# Nanobody variants against a bacterial peptidyl-prolyl cis-trans isomerase

Target, a bacterial peptidyl-prolyl cis-trans isomerase: MPIGANKVVTLNFTLKDEQGNILDTTENAQPFSYISGQEQILPKLEEEVDSMIIGGKKHISIPAAEAYGEYNEEVVQVVGRENFPQDFLLEVGMQYIASAPDGTKMPFTITNVEGDDITIDFNHPLAGKDLEFDVELLDVRDASPEELAHGHVHGPDGHHHH

Starting nanobody, numbered sequentially rather than by an antibody scheme: QVQLQESGGGTVQPGGSLKLSCSAAPELSKYINAMGWFRQAPGQEREFVAGIRWVDGATYYADSVKGRFTISRDNAMNAVYLQMNSVKAEDTAVYYCAASFLLGNPSLPDNLFYWGQGTQVTVSS

A model of the two together, with the target as the first chain:
């Protein structure tokens, strides 16, 4: 039986890249809950979880094209330090948001700093990465009408998030 | 252009309270899966303070602030708050709002956060 839509699904997961680096995990932390059928997690991940049973564990591989997309070298630029507010930390790995002239908001990562030359990369930070999830399904319950209306999971006391 | 806007910083006495706020530009709301606070004192590395996952409201705290600080969000999904109680001299720092596109623990690697400019908190007599 598939889980289906409009359920609160609770799981543990560990996400790794192809090289085994942990990118995200619930281990030694709180389990993760989401509302099914509302595009709250990667579509391919939700598809694979939909067939799981409570107490089940599954390893799920998602290629980059079905995750955060392929890496695109064409969206890497070098800009001058003067394009940043003076109080910004300009270090490799820092991420900020730029506004294009047409108003489009574009997240970017600083990937190199050489004097006044700052390399900015507009790829999603996980672009080009094949993702490896280890998932354990802990619980499935019906989402409440209030959770569905608000589009997010409410905890046991339900009222602290409003 | 800065898309995360911190406010609420200032000077507070030891043992006092202060509330920090951070708002995200409306365009970011569908990309944000977690928000939180980091801080940096002069000459120190940036350190995690508190975080909240957007989808399920799970909260995380550095050991140094557990029981004293509380992170919360509004249900519009555009802002988070850090209530700082029983503040100590060691809490003096620039506090940075951060947002993440990852689903998991917001205390994980800092290269996955979008950053604000920071707001100064000074604890002094």
């Amino acid at each position: 039986m598939p889980i289906g839509a409009n359920k609160v699904v609770t799981l543990n997961f560990t996400l790794k890249d192809e090289q085994g680096n942990i990118l995200d995990t619930t281990e030694n932390a709180q389990p993760f809950s989401y509302i099914s059928g509302q595009e709250q997690i990667l579509p391919k991940l939700e598809e694979e979880v939909d067939s799981m049973i409570i107490g089940g564990k599954k390893h799920i591989s998602i290629p980059a094209a079905e995750a955060y997309g392929e890496y695109n070298e064409e969206v890497v630029q070098v800009v001058g330090r003067e394009n940043f507010p003076q109080d910004f930390l300009l270090e490799v790995g820092m991420q900020y948001i730029a506004s294009a002239p047409d108003g489009t908001k574009m997240p970017f990562t600083i990937t190199n700093v050489e004097g006044d030359d700052i390399t900015i990369d507009f790829n999603h930070p996980l672009a080009g990465k094949d993702l490896e999830f280890d998932v354990e399904l802990l619980d499935v319950r019906d989402a409440s009408p209030e959770e569905l209306a608000h589009g997010h999971v409410h905890g046991p006391d339900g009222h602290h998030h409003h | 252009q800065v898309q995360l806007q911190e406010s609420g910083g200032g000077t507070v006495q030891p043992g006092g309270s202060l509330k920090l706020s951070c708002s995200a530009a409306p365009e970011l709301s569908k990309y944000i899966n977690a928000m939180g606070w980091f801080r940096q004192a002069p000459g120190q590395e940036r350190e995690f303070v508190a975080g909240i996952r957007w989808v399920d409201g799970a909260t995380y705290y550095a050991d140094s602030v557990k029981g004293r600080f509380t992170i919360s969000r509004d249900n519009a999904m555009n802002a988070v708050y850090l209530q700082m109680n029983s503040v100590k001299a060691e809490d003096t720092a620039v506090y940075y709002c951060a947002a993440s596109f990852l689903l998991g623990n917001p205390s994980l690697p800092d290269n996955l956060f979008y950053w604000g400019q920071g707001t100064q908190v000074t604890v002094s007599s």

All structures and binding outcomes here were computed, and none were measured.

## 1. F101S and L103F

Carrying F101S and L103F in CDR3, the binder was predicted to bind better than the starting sequence. F101 had packed against target H124, P125 and L126, whereas serine hydrogen-bonded to H124 and, through its backbone, to target Y68. F103 kept leucine's contacts with target D24, F32 and I41 and also reached F13, plausibly filling this hydrophobic pocket more fully. Neither mutation could be credited alone. This variant became the parent sequence.

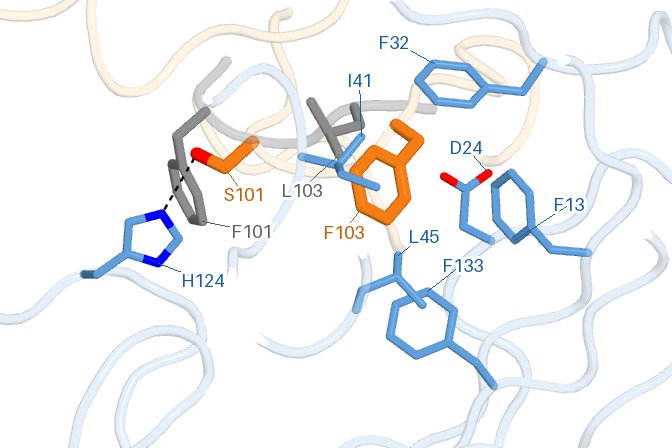
F101S and L103F near target F13, F32, I41 and H124, with old side chains gray, new ones orange and target residues blue. Only one of the repeated predictions is pictured each time, with dashes for its possible hydrogen bonds; only those that persist from model to model count as bonds in the text.

## 2. L102T

L102T was expected to weaken binding. In CDR3, leucine had lain against target L23, D24, Y68 and L126. The shorter threonine touched only D24, and its new hydrogen bond there apparently did not repay the lost packing. Binder S101 also lost its hydrogen bonds. The parent sequence was kept.

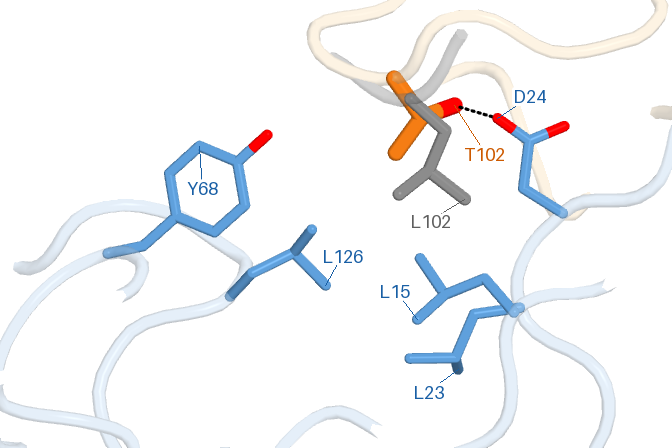
L102T near target L23, D24, Y68 and L126.

## 3. T59Y and Y114T

Given T59Y and Y114T, the model expected diminished binding. Position 59 in CDR2 kept its backbone hydrogen bond to target Q30 and gained nothing. In CDR3, T114 still touched target Q95 but no longer reached P125, and binder Q1 and S101 lost hydrogen bonds. Removing the ring at 114 was a plausible but unisolated cause. Both mutations were dropped.

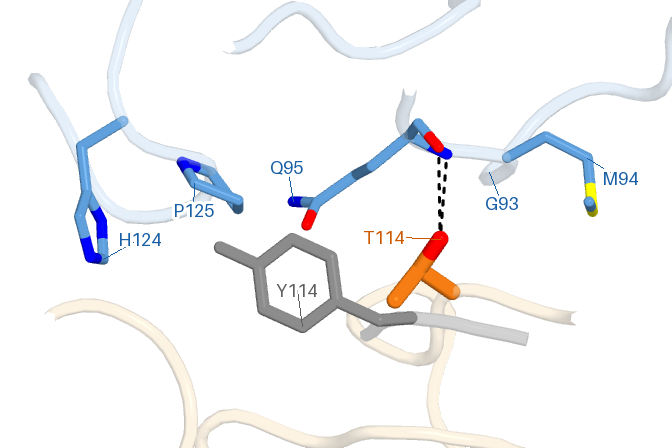
Y114T near target Q95, H124 and P125.

## 4. D56Y

Predicted binding under D56Y was severely impaired. The CDR2 aspartate had rested on target S33 and hydrogen-bonded to its backbone. No reliable complex emerged with tyrosine, perhaps because a bulky ring could not replace a short acceptor at this strand. The parent sequence stayed.

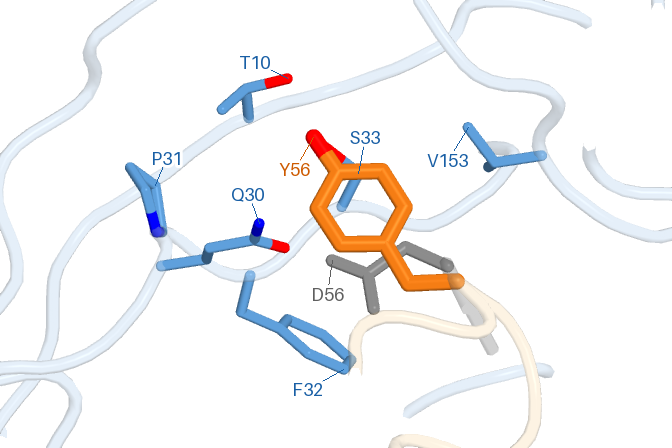
D56Y near target F32, S33 and V153.

## 5. N105R

Benchmarked against the parent sequence, N105R ranked far lower for predicted binding and was discarded. The backbone of N105 had helped tie CDR3 to target D24. Arginine lost that link and bonded to the backbone of target N28 instead, while binder F113 came away from target P125 and L126. The long side chain may have shifted the loop.

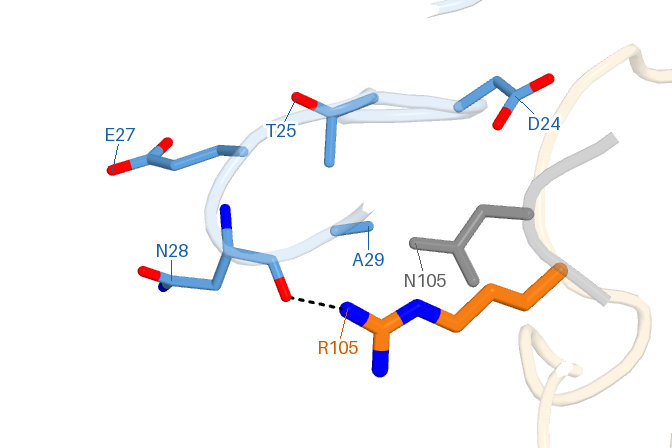
N105R near target D24, N28 and A29.

## 6. L102Q

Carrying L102Q, the binder was predicted to bind far worse than the parent sequence, which was retained. Glutamine touched target D24 but gave up leucine's packing on L23, Y68 and L126. As with threonine, a polar group seemed a poor match for this largely nonpolar patch.

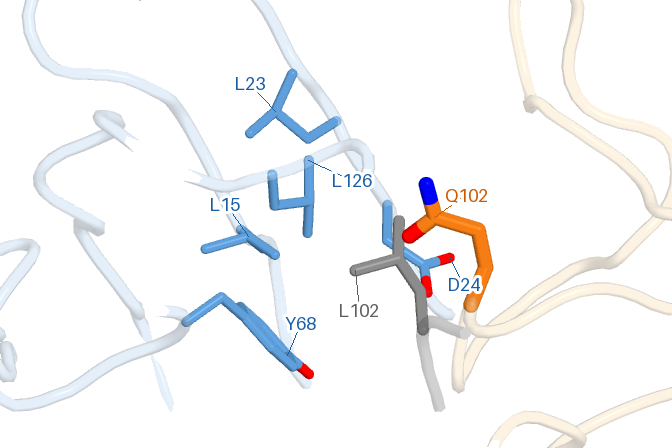
L102Q near target L23, D24, Y68 and L126.

## 7. Y114N

Y114N was expected to weaken binding greatly and was not kept. Tyrosine had spanned target Q95 and P125, while the asparagine variant could not be placed with confidence. Together with the earlier threonine, this suggested a need for a large side chain here.

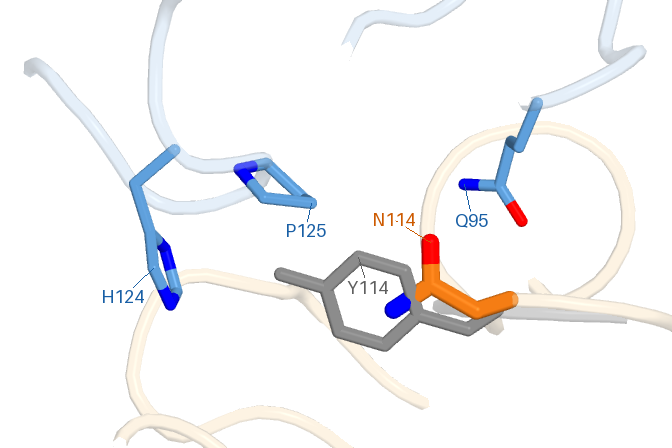
Y114N, overlaid on the parent sequence's pose, near target Q95, H124 and P125.

## 8. N111V

Given N111V, the model expected greatly diminished binding. The CDR3 asparagine had hydrogen-bonded to target D24 and the backbone of L23. Valine, whose side chain cannot form such bonds, made no consistent target contact, so the loop probably lost a polar anchor. The mutation was dropped.

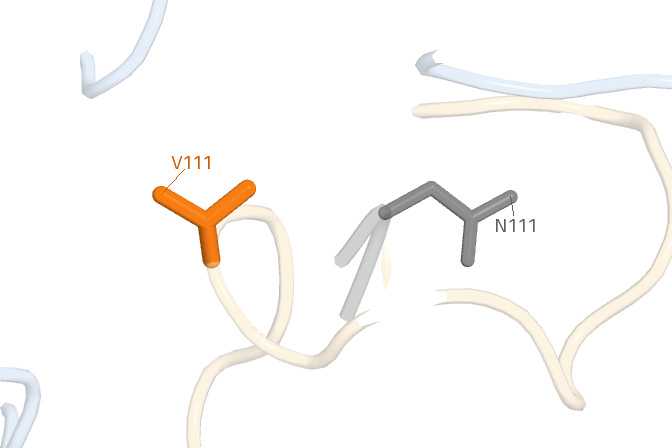
N111V, with the earlier binder overlaid on the new pose and no target residue close enough to draw.

## 9. S101F and F103G

Predicted binding under S101F and F103G was severely impaired, and the docking became uncertain. Restoring phenylalanine at 101 removed the hydroxyl beside target H124, while glycine left nothing to pack against target F13, F32 and I41. An empty pocket was a likely cost, although the effects were not separated. Neither mutation was retained.

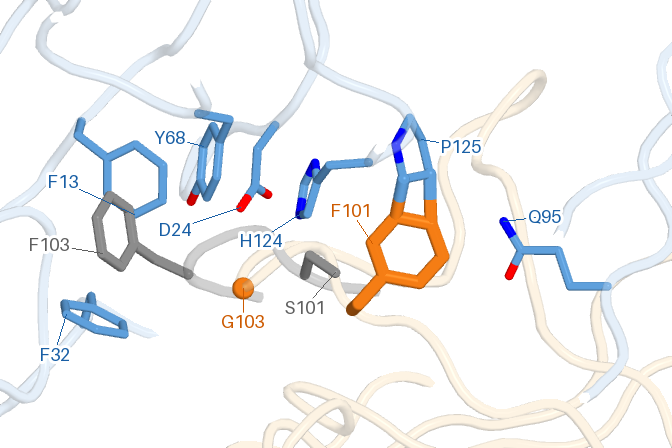
S101F and F103G near target F13, F32, Y68 and H124.

## 10. E27P and V55E

Benchmarked against the parent sequence, the variant with E27P and V55E ranked far lower for predicted binding and was set aside. E27 in CDR1 had touched target I97 and K105. V55 in CDR2 had packed on target F32, Y34 and Q40 and paired with the V153 backbone. With no dependable pose, the cause stayed open: proline could have bent CDR1, or glutamate could have been unwelcome beside the aromatic rings.

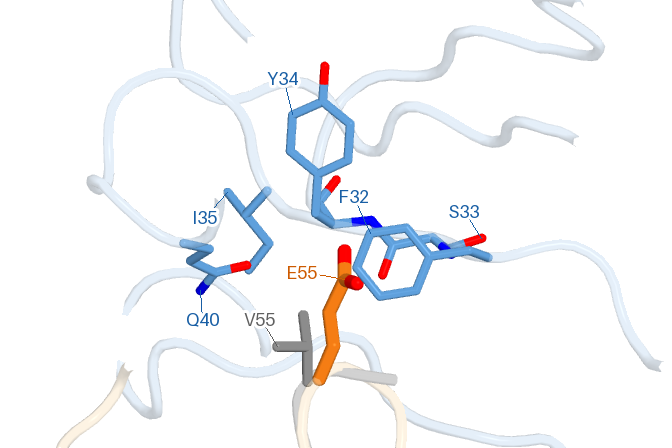
V55E, overlaid on the parent sequence's pose, near target F32, Y34 and Q40.

## 11. F103T and Y114A

Carrying F103T and Y114A, the binder was predicted to bind far worse, with no well-defined placement. The mutations removed the rings that had met target F13, F32 and I41 from position 103, and target Q95 and P125 from position 114. Either loss of packing could have been responsible. The parent sequence was kept.

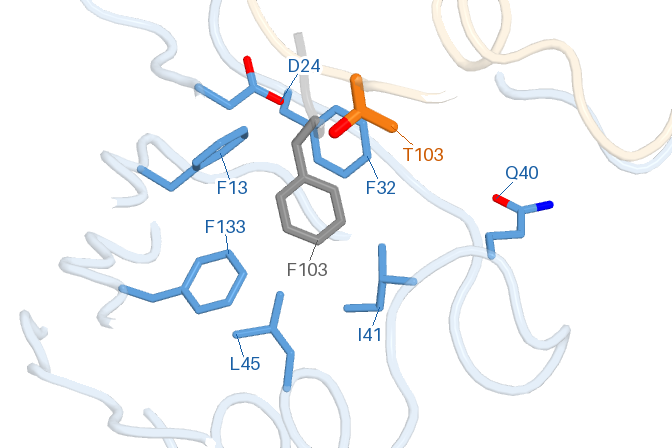
F103T near target F13, F32 and I41.

## 12. R53I and F103K

R53I with F103K was expected to weaken binding greatly, and no trustworthy complex resulted. R53 in CDR2 had packed on target F32 and hydrogen-bonded to the backbone of Q30 and P31, bonds that an isoleucine side chain cannot make. Lysine would have brought a charge into the hydrophobic pocket. Either could have hurt, and both were discarded.

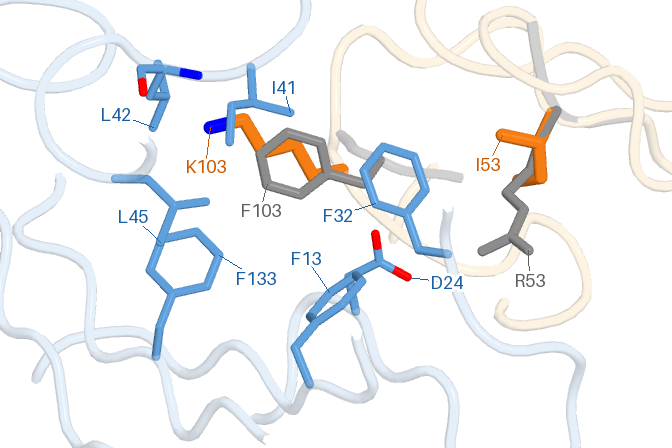
R53I and F103K, overlaid on the parent sequence's pose, near target F13, F32 and I41.

## 13. L102I

Given L102I, the model expected greatly diminished binding and could not dock the variant reliably. Isoleucine is as hydrophobic as leucine but branches closer to the backbone. The patch of target L23, Y68 and L126 therefore seemed to need leucine's shape as well as its nonpolar character. L102 stayed.

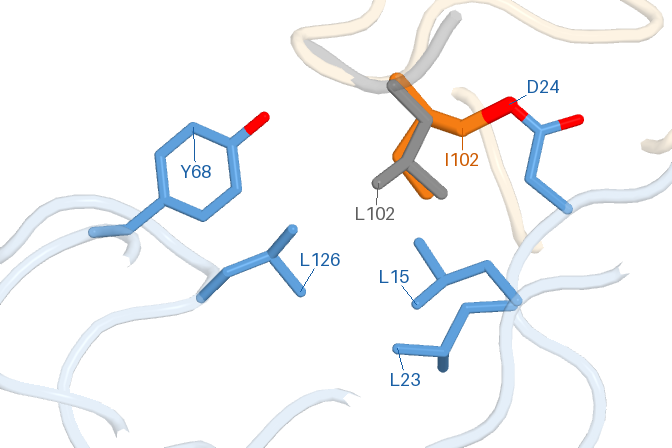
L102I near target L23, D24, Y68 and L126.

## 14. V55R and G57D

Predicted binding under V55R and G57D was impaired. R55 kept valine's contacts with target F32, Q40 and V153 but lost Y34. D57 hydrogen-bonded to H160 in the target's histidine-rich tail, where glycine had made no lasting contact. A bond to a probably flexible tail may have been worth little, but the contacts did not settle the cause. Both CDR2 mutations were dropped.

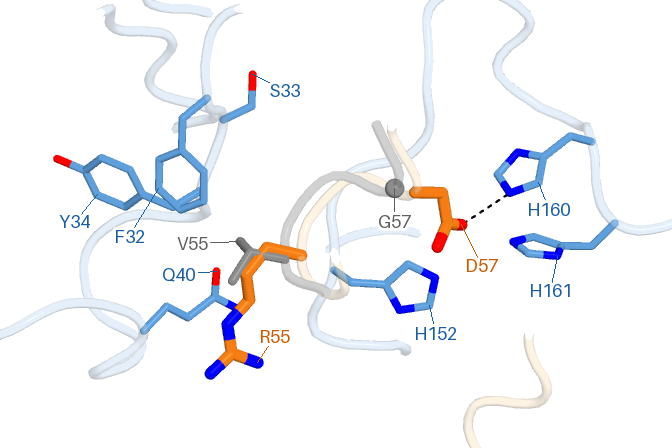
V55R and G57D near target F32, Y34, Q40 and H160.

## 15. R53W and F103M

Benchmarked against the parent sequence, the variant with R53W and F103M ranked far lower for predicted binding and had no convincing pose. Tryptophan was unlikely to reproduce arginine's bonds to the target backbone at Q30 and P31, and methionine replaced the pocket's rigid ring with a flexible chain. Their effects could not be separated, and neither was kept.

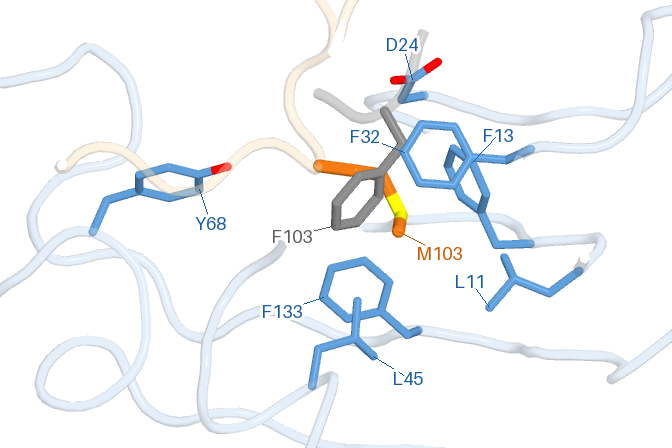
F103M near target F13, F32 and L45.

## 16. F103Y

Carrying F103Y, the binder was predicted to bind better, and this variant became the parent sequence. Tyrosine preserved the packing on target F13, F32 and I41 and the backbone bond to D24, while its hydroxyl reached the backbone of target L42. Binder Y114 also gained a hydrogen bond to target H124. The pocket appeared to offer a polar partner just beyond the ring.

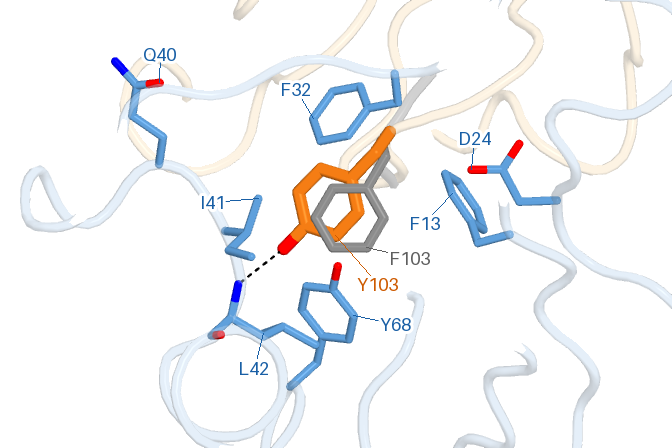
F103Y near target F13, F32, I41 and L42.

## 17. G104P and N105G

G104P with N105G was expected to weaken binding greatly, and the pose became unreliable. Both original CDR3 residues had hydrogen-bonded to target D24 through their backbones. Proline lacks the amide hydrogen and restricts the turn, while glycine at 105 may have loosened it and could not match asparagine's packing on target A29. The pair was not carried forward.

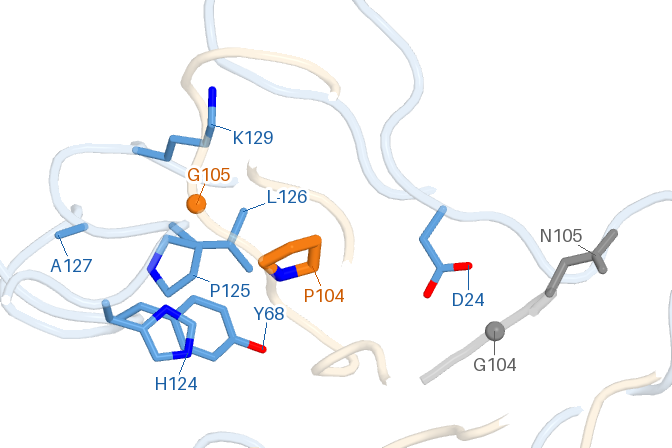
G104P and N105G, overlaid on the parent sequence's pose, near target D24, Y68 and L126.

## Final design

The best design came from variant 16 and differed from the start by F101S and L103Y. Its predicted binding was far better than the starting nanobody's, although the modelled interface was only moderately confident.

Final sequence: QVQLQESGGGTVQPGGSLKLSCSAAPELSKYINAMGWFRQAPGQEREFVAGIRWVDGATYYADSVKGRFTISRDNAMNAVYLQMNSVKAEDTAVYYCAASSLYGNPSLPDNLFYWGQGTQVTVSS

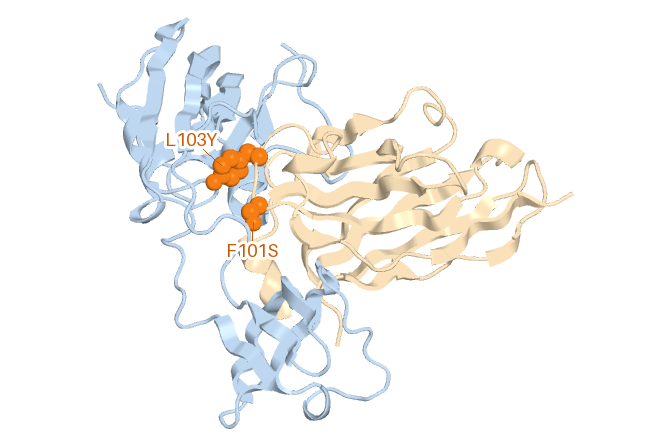
The final complex, with the target pale blue, the binder pale orange and side chains that differ from the start as orange spheres.

## What the predictions favored

CDR3 carried the core of the modelled interface. The predictions favored tyrosine at binder position 103, with its ring against target F13, F32 and I41 and its hydroxyl at the L42 backbone. They favored leucine specifically at 102, against target L23 and L126. Serine at 101 suited target Y68 and H124, although it was never tested alone. Binder G104, N105 and N111 held the loop at target L23 and D24, and Y114 supplied a ring beside target H124 and P125.

In CDR2, the models favored a short acceptor, D56, at target S33. With evidence only from paired mutations, they also supported keeping R53 at the backbone of target Q30 and P31, and V55 against target F32 and Y34.

The predictions argued against polar or beta-branched residues at binder position 102, small ones at 114, bulky ones at 56 or 105, and a nonpolar one at 111. Small or charged residues at 103 and proline at 104 also looked unfavorable, though each came with a second mutation. New hydrogen bonds accompanied better predicted binding only where the hydrophobic packing at 102 and 103 was preserved.